# Shaping an antibody against a Nocardia excisionase family protein

One helical leucine in our target, an excisionase family DNA-binding protein from Nocardia, serves the starting antibody twice: its backbone takes part in hydrogen bonds, and its side chain offers a greasy surface.

Target: MTTNADDAMRRLITEPTVSVEDTARLLGIGRSTVYAAVKSGEMPSIRVRSRVRIPSNWVRHMLLLGGDLELSVIE

Starting antibody Fv: VH: EVQLLESGGGLVQPGGSLRLSCAASGFTLSRYIMAWVRQAPGKGLEWVSRILPRPNFTHYADSVKGRFTISRDNSKNTLYLQMNSLRAEDTAVYYCAGPGFNYDPSTGRWRPVQLGHWGQGTLVTVSS VL: DIQMTQSPSSLSASVGDRVTITCRASQSVSSYLAWYQQKPGKAPKLLIYKASNLFTGVPSRFSGSGSGTEFSLTISGLQPDDFATYYCQQLLSLPHTFGQGTKVEIK

Predicted starting complex, target first:
């Protein structure tokens, strides 16, 4: 039942989107906070049928894990 | 260059309050994870708190939850730690920590790494 | 909370020695582990991130290895500048706990 931090991180690295539950676990916030951030536009999302999914590259960027995005902060 | 400069430490009685500041330069503080880490005299490092960039989410060690508040002021590029209801066990050097920037030769780009740059710390002493 | 236990707590070594410090996690942290060096009165400095990646500017005599629950920091050819306390930290799950530290002293 409970997905441990390893499983959530593995899905974050390997899949293009992650669930609200995984996002909450990875960022250390509540599920209701994730939904609120999606509603407000502070967090990107896509819908797959009726489910809300969060782009994995956005979550990776927030956690400084690399991925497809590059930050140009040193010039 | 990246710099983090803590201030606001001092001597305070139990039950008192202090606000620590961490002024950042060389990067936009609001774009990165920032953290506070403390070290009691003669002891090891203890993670205290972090704040995510966007959205603005905060997390705390159980030992400080409800008493400490991490925040930032983007217009001043400054991180804060408001410490209330201080106890003797909160006596420590408090470090502000943020992104370190690592060169990746395979891509030719600089990439942020969590807690790669630390300030020099500010001492908080809680004593009667 | 994930507990991080370093071994040994302290060691004495001579310049030129090869030194290995271990860090064990109470549950898997995958590869999300960092190593820091700290000298007395100074802030910690990042050495290794993501278990085995050398941070920019860190001498190549430092190396990290491991995944899951067991990790090592190795210093090949210890130098006078390397006498310090070393900490591991897991960054997989909150709270991002540190090991208790390993003090490397001159023999």
């Amino acid at each position: 039942m409970t997905t441990n931090a390893d499983d959530a991180m593995r899905r974050l690295i390997t899949e293009p989107t992650v669930s609200v539950e995984d996002t909450a676990r990875l960022l250390g916030i509540g599920r209701s906070t994730v939904y609120a951030a999606v509603k407000s536009g502070e967090m990107p999302s896509i819908r797959v049928r009726s489910r809300v999914r969060i782009p994995s590259n956005w979550v990776r960027h927030m956690l400084l894990l690399g991925g497809d995005l590059e930050l140009s902060v040193i010039e | 260059e990246v710099q983090l400069l803590e201030s606001g430490g001092g001597l305070v009685q139990p039950g008192g309050s202090l606000r620590l500041s961490c002024a950042a330069s060389g990067f936009t503080l609001s774009r990165y994870i920032m953290a506070w880490v403390r070290q009691a005299p003669g002891k090891g490092l203890e993670w205290v708190s972090r704040i995510l960039p966007r959205p603005n989410f905060t997390h705390y060690a159980d030992s400080v939850k409800g008493r400490f508040t991490i925040s930032r002021d983007n217009s001043k590029n400054t991180l804060y730690l408001q410490m209330n209801s201080l106890r003797a066990e909160d006596t420590a050097v408090y470090y502000c920590a943020g992104p370190g920037f690592n060169y990746d030769p395979s891509t030719g780009r600089w990439r942020p790494v969590q807690l790669g740059h630390w300030g020099q710390g500010t001492l908080v002493t809680v004593s009667s | 909370d994930i507990q991080m236990t370093q071994s040994p707590s302290s060691l004495s070594a001579s310049v030129g020695d090869r030194v290995t410090i271990t860090c064990r996690a109470s549950q898997s942290v995958s590869s999300y582990l960092a190593w820091y060096q700290q000298k007395p009165g100074k802030a910690p400095k990042l050495l290794i991130y993501k278990a085995s990646n050398l941070f920019t500017g860190v001498p190549s005599r430092f190396s990290g290895s491991g995944s899951g629950t067991e990790f090592s920091l190795t210093i090949s050819g210890l130098q006078p500048d390397d006498f310090a306390t070393y900490y591991c930290q897991q960054l997989l799950s909150l709270p991002h706990t540190f090991g208790q530290g390993t003090k490397v002293e001159i023999k």

All structures and outcomes here are computed, and none has been tested experimentally. Numbering runs sequentially along each chain.

That leucine is target L27. Heavy-chain R50 and H59 hydrogen-bond to its backbone, while heavy-chain L52 rests against it. Elsewhere, heavy-chain Q114 meets target L63 and L64, and the light chain covers target A5, D6 and M9. Each variant is compared with the baseline, the best design so far.

## 1. Heavy-chain Y32Q and L52G

Is this pair predicted to improve on the baseline? No, it is a large step backward.

Y32 only grazes target L64 and V73, but L52, in CDR-H2, packs against target L27 and M62. The variant has no reliable pose. Glycine may leave that hydrophobic patch uncovered, though either edit could be responsible.

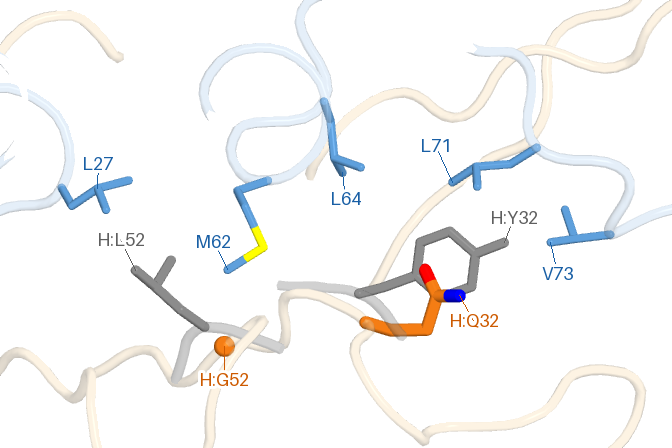
Heavy-chain Y32Q and L52G overlaid on the baseline pose near target L27, M62 and L64, with old side chains gray, new ones orange and target residues blue. In every panel, a dashed line is a polar contact in that particular model; only those that persist from model to model count as bonds in the text.

## 2. Heavy-chain R31Y and light-chain L92Y

What happens to predicted binding with these tyrosines? It falls sharply.

R31 merely brushes target V73, whereas L92, in CDR-L3, sits against target A5, D6 and M9. No convincing pose emerges. Tyrosine may be too bulky beside that helix.

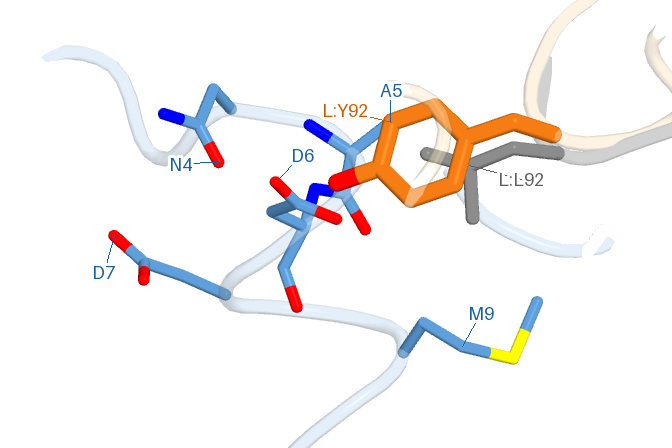
Light-chain L92Y overlaid on the baseline pose beside target A5, D6 and M9.

## 3. Heavy-chain W110D and light-chain S28M

Do these edits compromise predicted recognition? No, it improves, and both enter the baseline.

W110 packs on target I74, while aspartate finds no lasting partner. S28 gives up its hydrogen bond to target D6, and methionine lightly touches target M1, T2 and D6. Light-chain S30 now bonds to D6, which may compensate, but the contacts do not fully explain the gain.

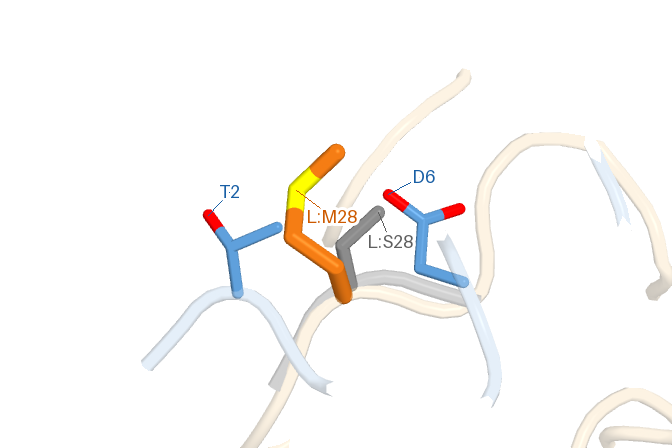
Light-chain S28M beside target T2 and D6.

## 4. Heavy-chain P55N and Q114S

Should we expect an improvement here? No, the prediction is far worse.

In the baseline, P55 leans on target E42, and Q114, in CDR-H3, bonds to the target L63 backbone while packing on L64. The variant's placement is uncertain. Serine may be too short for glutamine's job, and losing proline may loosen CDR-H2.

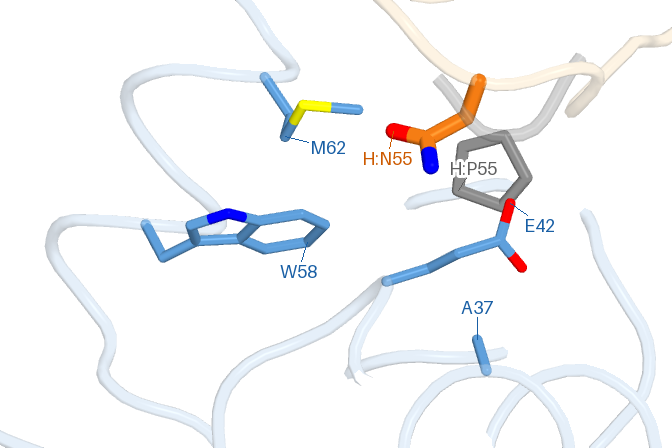
Heavy-chain P55N near target E42, W58 and M62.

## 5. Heavy-chain P55N and light-chain L92V

Suppose we pair that asparagine with a valine: how does modelled binding respond? It decreases.

N55 replaces proline's packing with a hydrogen bond to target E42. The shorter V92 keeps target A5 but loses D6 and M9, plausibly a costly trade. Light-chain Y32 gains target I13, while heavy-chain Y32 loses L64. Since P55N permits a pose here, suspicion for the previous result shifts toward Q114S.

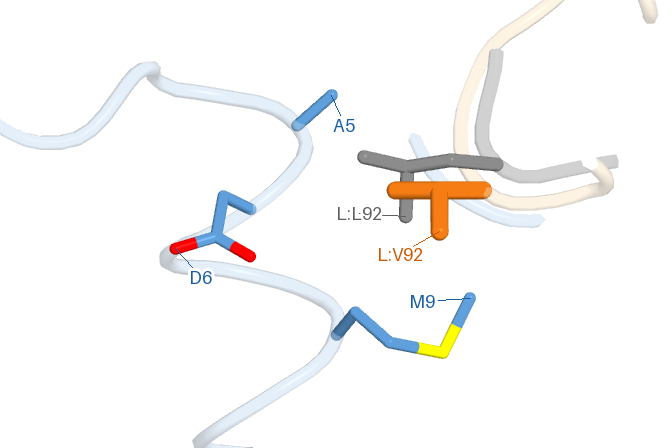
Light-chain L92V beside target A5, D6 and M9.

## 6. Heavy-chain L52F and light-chain M28F

Do these phenylalanines harm computed recognition? Yes, severely.

Baseline L52 packs on target L27, and M28 skims the target's N-terminal residues. The variant settles into no dependable pose. With both glycine and phenylalanine faring badly, position 52 may need leucine's size, although neither is tested alone.

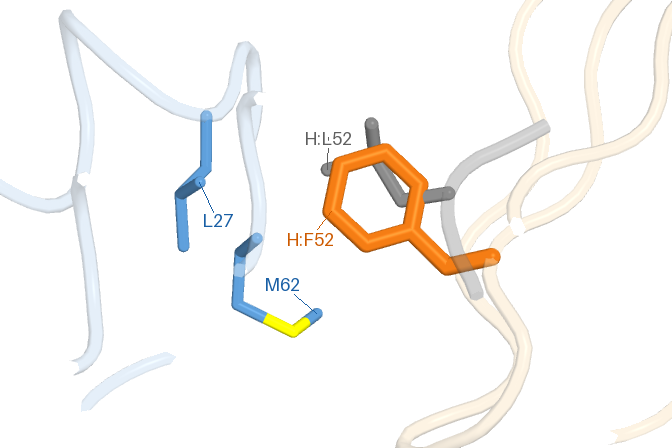
Heavy-chain L52F beside target L27 and M62.

## 7. Heavy-chain F57Q and R111S

Does the prediction favor this variant over the baseline? No, it falls far behind.

F57, in CDR-H2, covers target I29, T33 and M43, while R111 hardly reaches target G67. The new pose cannot be trusted. Putting a polar amide on a largely nonpolar patch is the likelier cause.

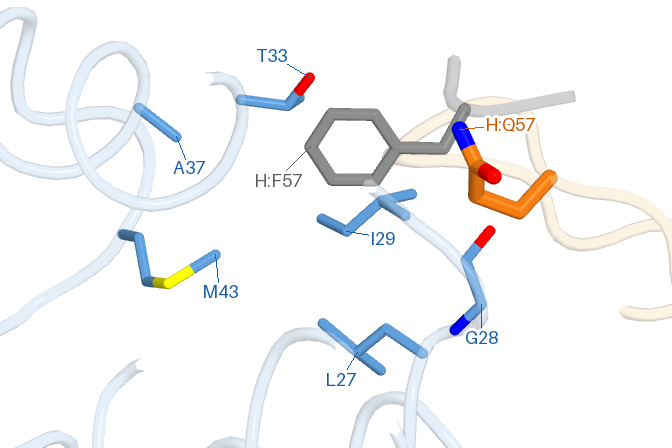
Heavy-chain F57Q near target I29, T33 and M43.

## 8. Heavy-chain R31D and I33L

What do these CDR-H1 edits do to expected binding? It increases, and we carry both forward.

R31 has no stable contact in the baseline, but D31 hydrogen-bonds through its own backbone to target H61. Position 33 shifts from target M62 and L63 to L64. Leucine branches farther from the backbone than isoleucine, perhaps seating the loop better, but the credit belongs to the pair.

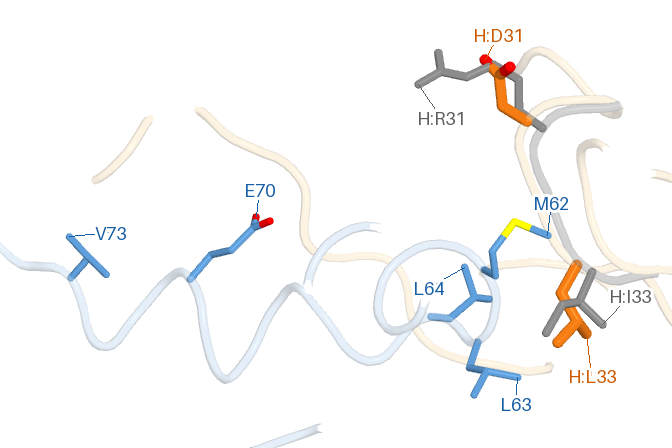
Heavy-chain R31D and I33L near target M62, L63 and L64.

## 9. Heavy-chain Y32A and F57P

Is modelled recognition compromised by these edits? Yes, badly.

Y32 packs on target H61, which alanine no longer holds. P57 keeps target L27 and I29 but loses phenylalanine's reach to T33 and M43. Light-chain L92 also loses target D6. Removing both aromatic rings probably leaves too little surface in contact.

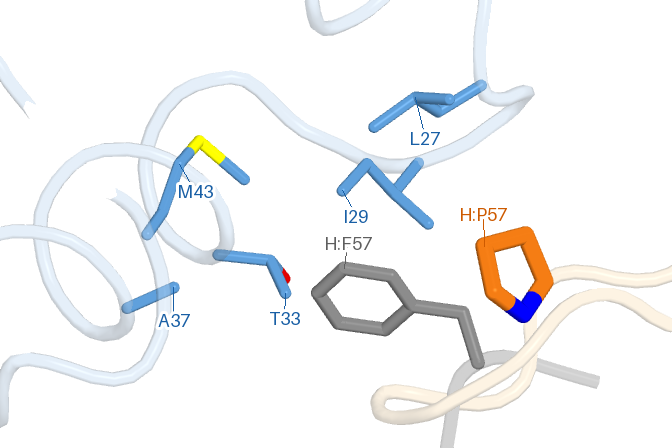
Heavy-chain F57P near target L27, I29, T33 and M43.

## 10. Heavy-chain R50K and light-chain S93H

Is this variant a predicted advance? No, it is a major setback.

R50 bonds to the target L27 backbone, and S93 just brushes target A5. No credible pose results. Lysine preserves the charge but lacks arginine's reach and planar array of hydrogen-bond donors, which may matter here. Histidine could also crowd the interface.

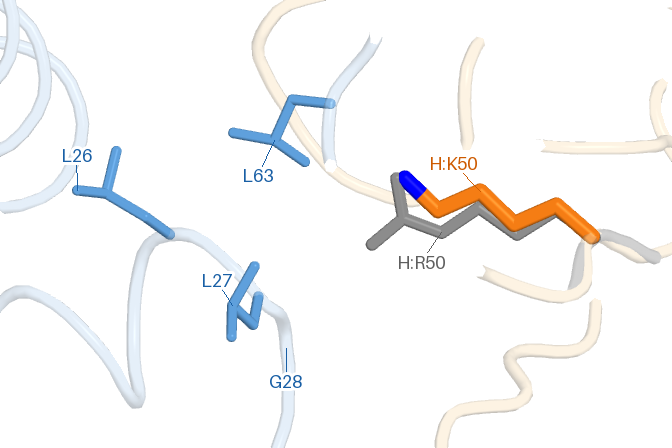
Heavy-chain R50K beside target L26, L27 and G28.

## 11. Heavy-chain F57T and light-chain L94H

If we introduce these, where does computed binding go? Steeply down.

Of phenylalanine's target partners L27, I29, T33 and M43, threonine keeps only I29. H94 grazes target L27 and G28, much as leucine grazes G28. New packing by heavy-chain R54 on target W58, and by P55 on target A37 and M43, does not compensate. Glutamine, proline and threonine together suggest that position 57 needs a broad hydrophobic face.

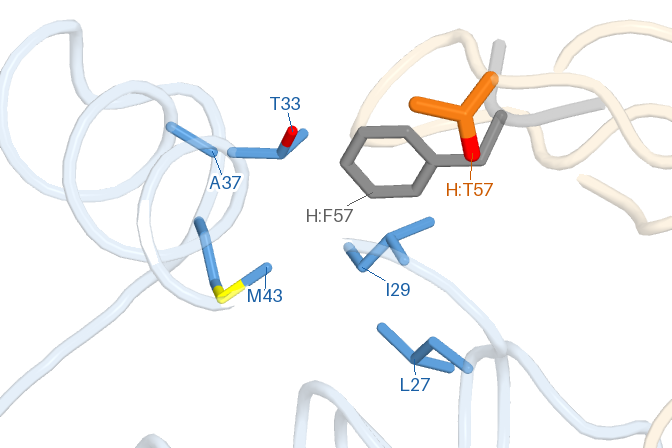
Heavy-chain F57T near target L27, I29, T33 and M43.

## 12. Heavy-chain N102D and light-chain Y32I

Does predicted recognition suffer? No, it improves, and this becomes the baseline.

Position 102 has no persistent contact either way, and isoleucine preserves tyrosine's packing on target M9 and L65. Backbone hydrogen bonds appear from heavy-chain P112 to target G66, heavy-chain Q114 to target L64, and light-chain S30 to target D6. Heavy-chain P55, F57 and P112 lose packing on target W58, M43 and L64, respectively. The smaller isoleucine may let the backbones approach, though its effect is not isolated.

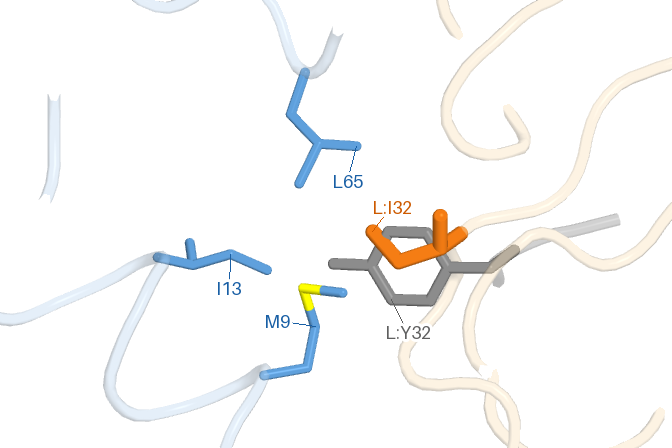
Light-chain Y32I beside target M9, I13 and L65.

## 13. Heavy-chain S30D and R54K

Is this pair expected to beat the baseline? Yes, and both edits are kept.

Neither serine nor aspartate at position 30 holds the target. K54, like arginine, only skims target E42, W58 and M62. Heavy-chain F57 regains target M43, but the edited residues' own contacts leave the improvement unexplained.

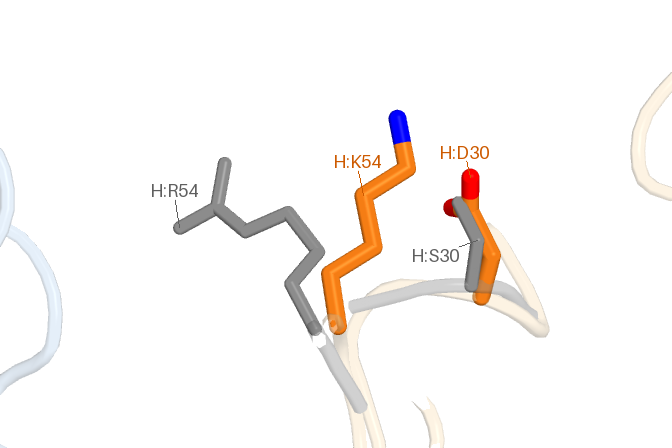
Heavy-chain R54K and S30D, with no target residue close enough to be drawn.

## 14. Heavy-chain Y32F and G98N

How does predicted binding change with these edits? It weakens.

F32 retains tyrosine's packing on target H61 and L64. N98 presses on L64, which glycine only grazes, and heavy-chain Q114 gains packing on target L63. Added contact therefore does not explain the result. The lost hydroxyl or glycine's backbone freedom may matter.

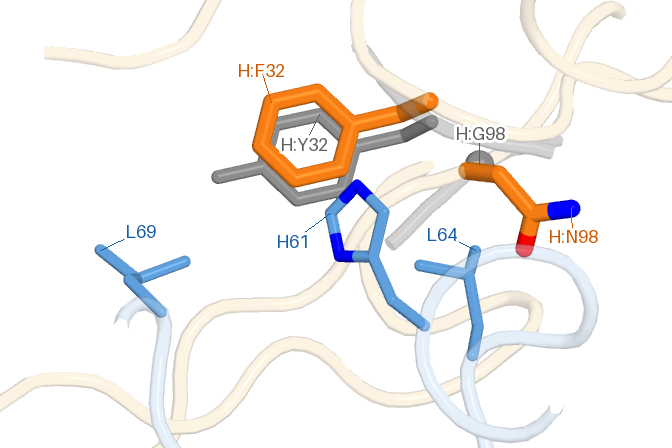
Heavy-chain Y32F and G98N near target H61, L64 and L69.

## 15. Heavy-chain L52W and P55H

Do these edits impair computed recognition? Yes, greatly.

Baseline L52 fits against target L27 and M62, and P55 against target E42. The variant yields no well-defined pose. Tryptophan may overfill the space, consistent with a size limit at position 52, though histidine may contribute.

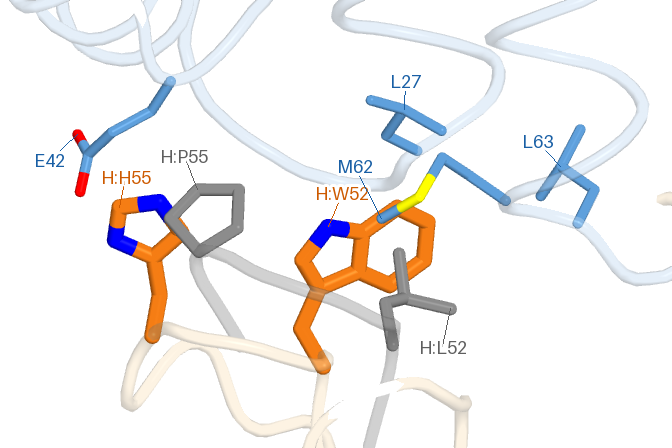
Heavy-chain L52W and P55H near target L27, E42 and M62.

## 16. Heavy-chain D31K and L33Y

Is this a modelled improvement on the baseline? No, it is a step backward.

K31 keeps the backbone hydrogen bond to target H61, and Y33 packs on target L63 and L64, as baseline leucine does. The contacts offer no explanation, leaving reversed charge or added bulk as possibilities.

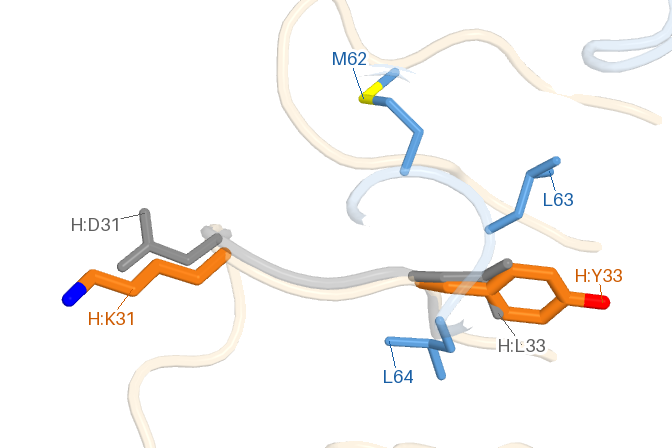
Heavy-chain D31K and L33Y near target M62, L63 and L64.

## What does this target want?

The best design is variant 13, predicted to bind far better than the start, with a confidently modelled interface. It carries heavy-chain S30D, R31D, I33L, R54K, N102D and W110D, plus light-chain S28M and Y32I.

Final design: VH: EVQLLESGGGLVQPGGSLRLSCAASGFTLDDYLMAWVRQAPGKGLEWVSRILPKPNFTHYADSVKGRFTISRDNSKNTLYLQMNSLRAEDTAVYYCAGPGFDYDPSTGRDRPVQLGHWGQGTLVTVSS VL: DIQMTQSPSSLSASVGDRVTITCRASQMVSSILAWYQQKPGKAPKLLIYKASNLFTGVPSRFSGSGSGTEFSLTISGLQPDDFATYYCQQLLSLPHTFGQGTKVEIK

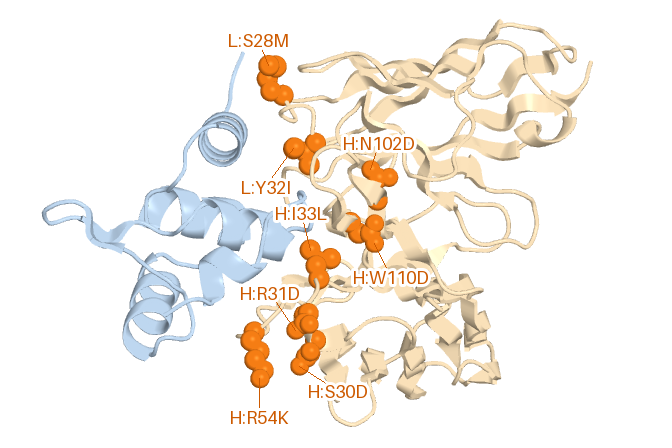
The final complex, with the target pale blue, the binder pale orange and side chains that differ from the start as orange spheres.

Because edits come in pairs, preferences at single positions remain inferences. The predictions favor hydrophobic side chains of the right size. On the heavy chain, that means leucine at 52 against target L27 and M62, phenylalanine at 57 over target I29, T33 and M43, and Y32 and L33 along target H61, L63 and L64. On the light chain, L92 covers target A5, D6 and M9, while I32 meets target M9 and L65.

They also favor polar groups that reach the target backbone: heavy-chain R50 and H59 at L27, heavy-chain Q114 at L63, and light-chain K50 at L65. Light-chain S30 bonds to target D6, heavy-chain D31 uses its backbone to hold target H61, and heavy-chain R109 forms a salt bridge with target D68.

The predictions argue against resizing heavy-chain L52 or light-chain L92, removing the ring of heavy-chain F57, or shortening heavy-chain R50 or Q114.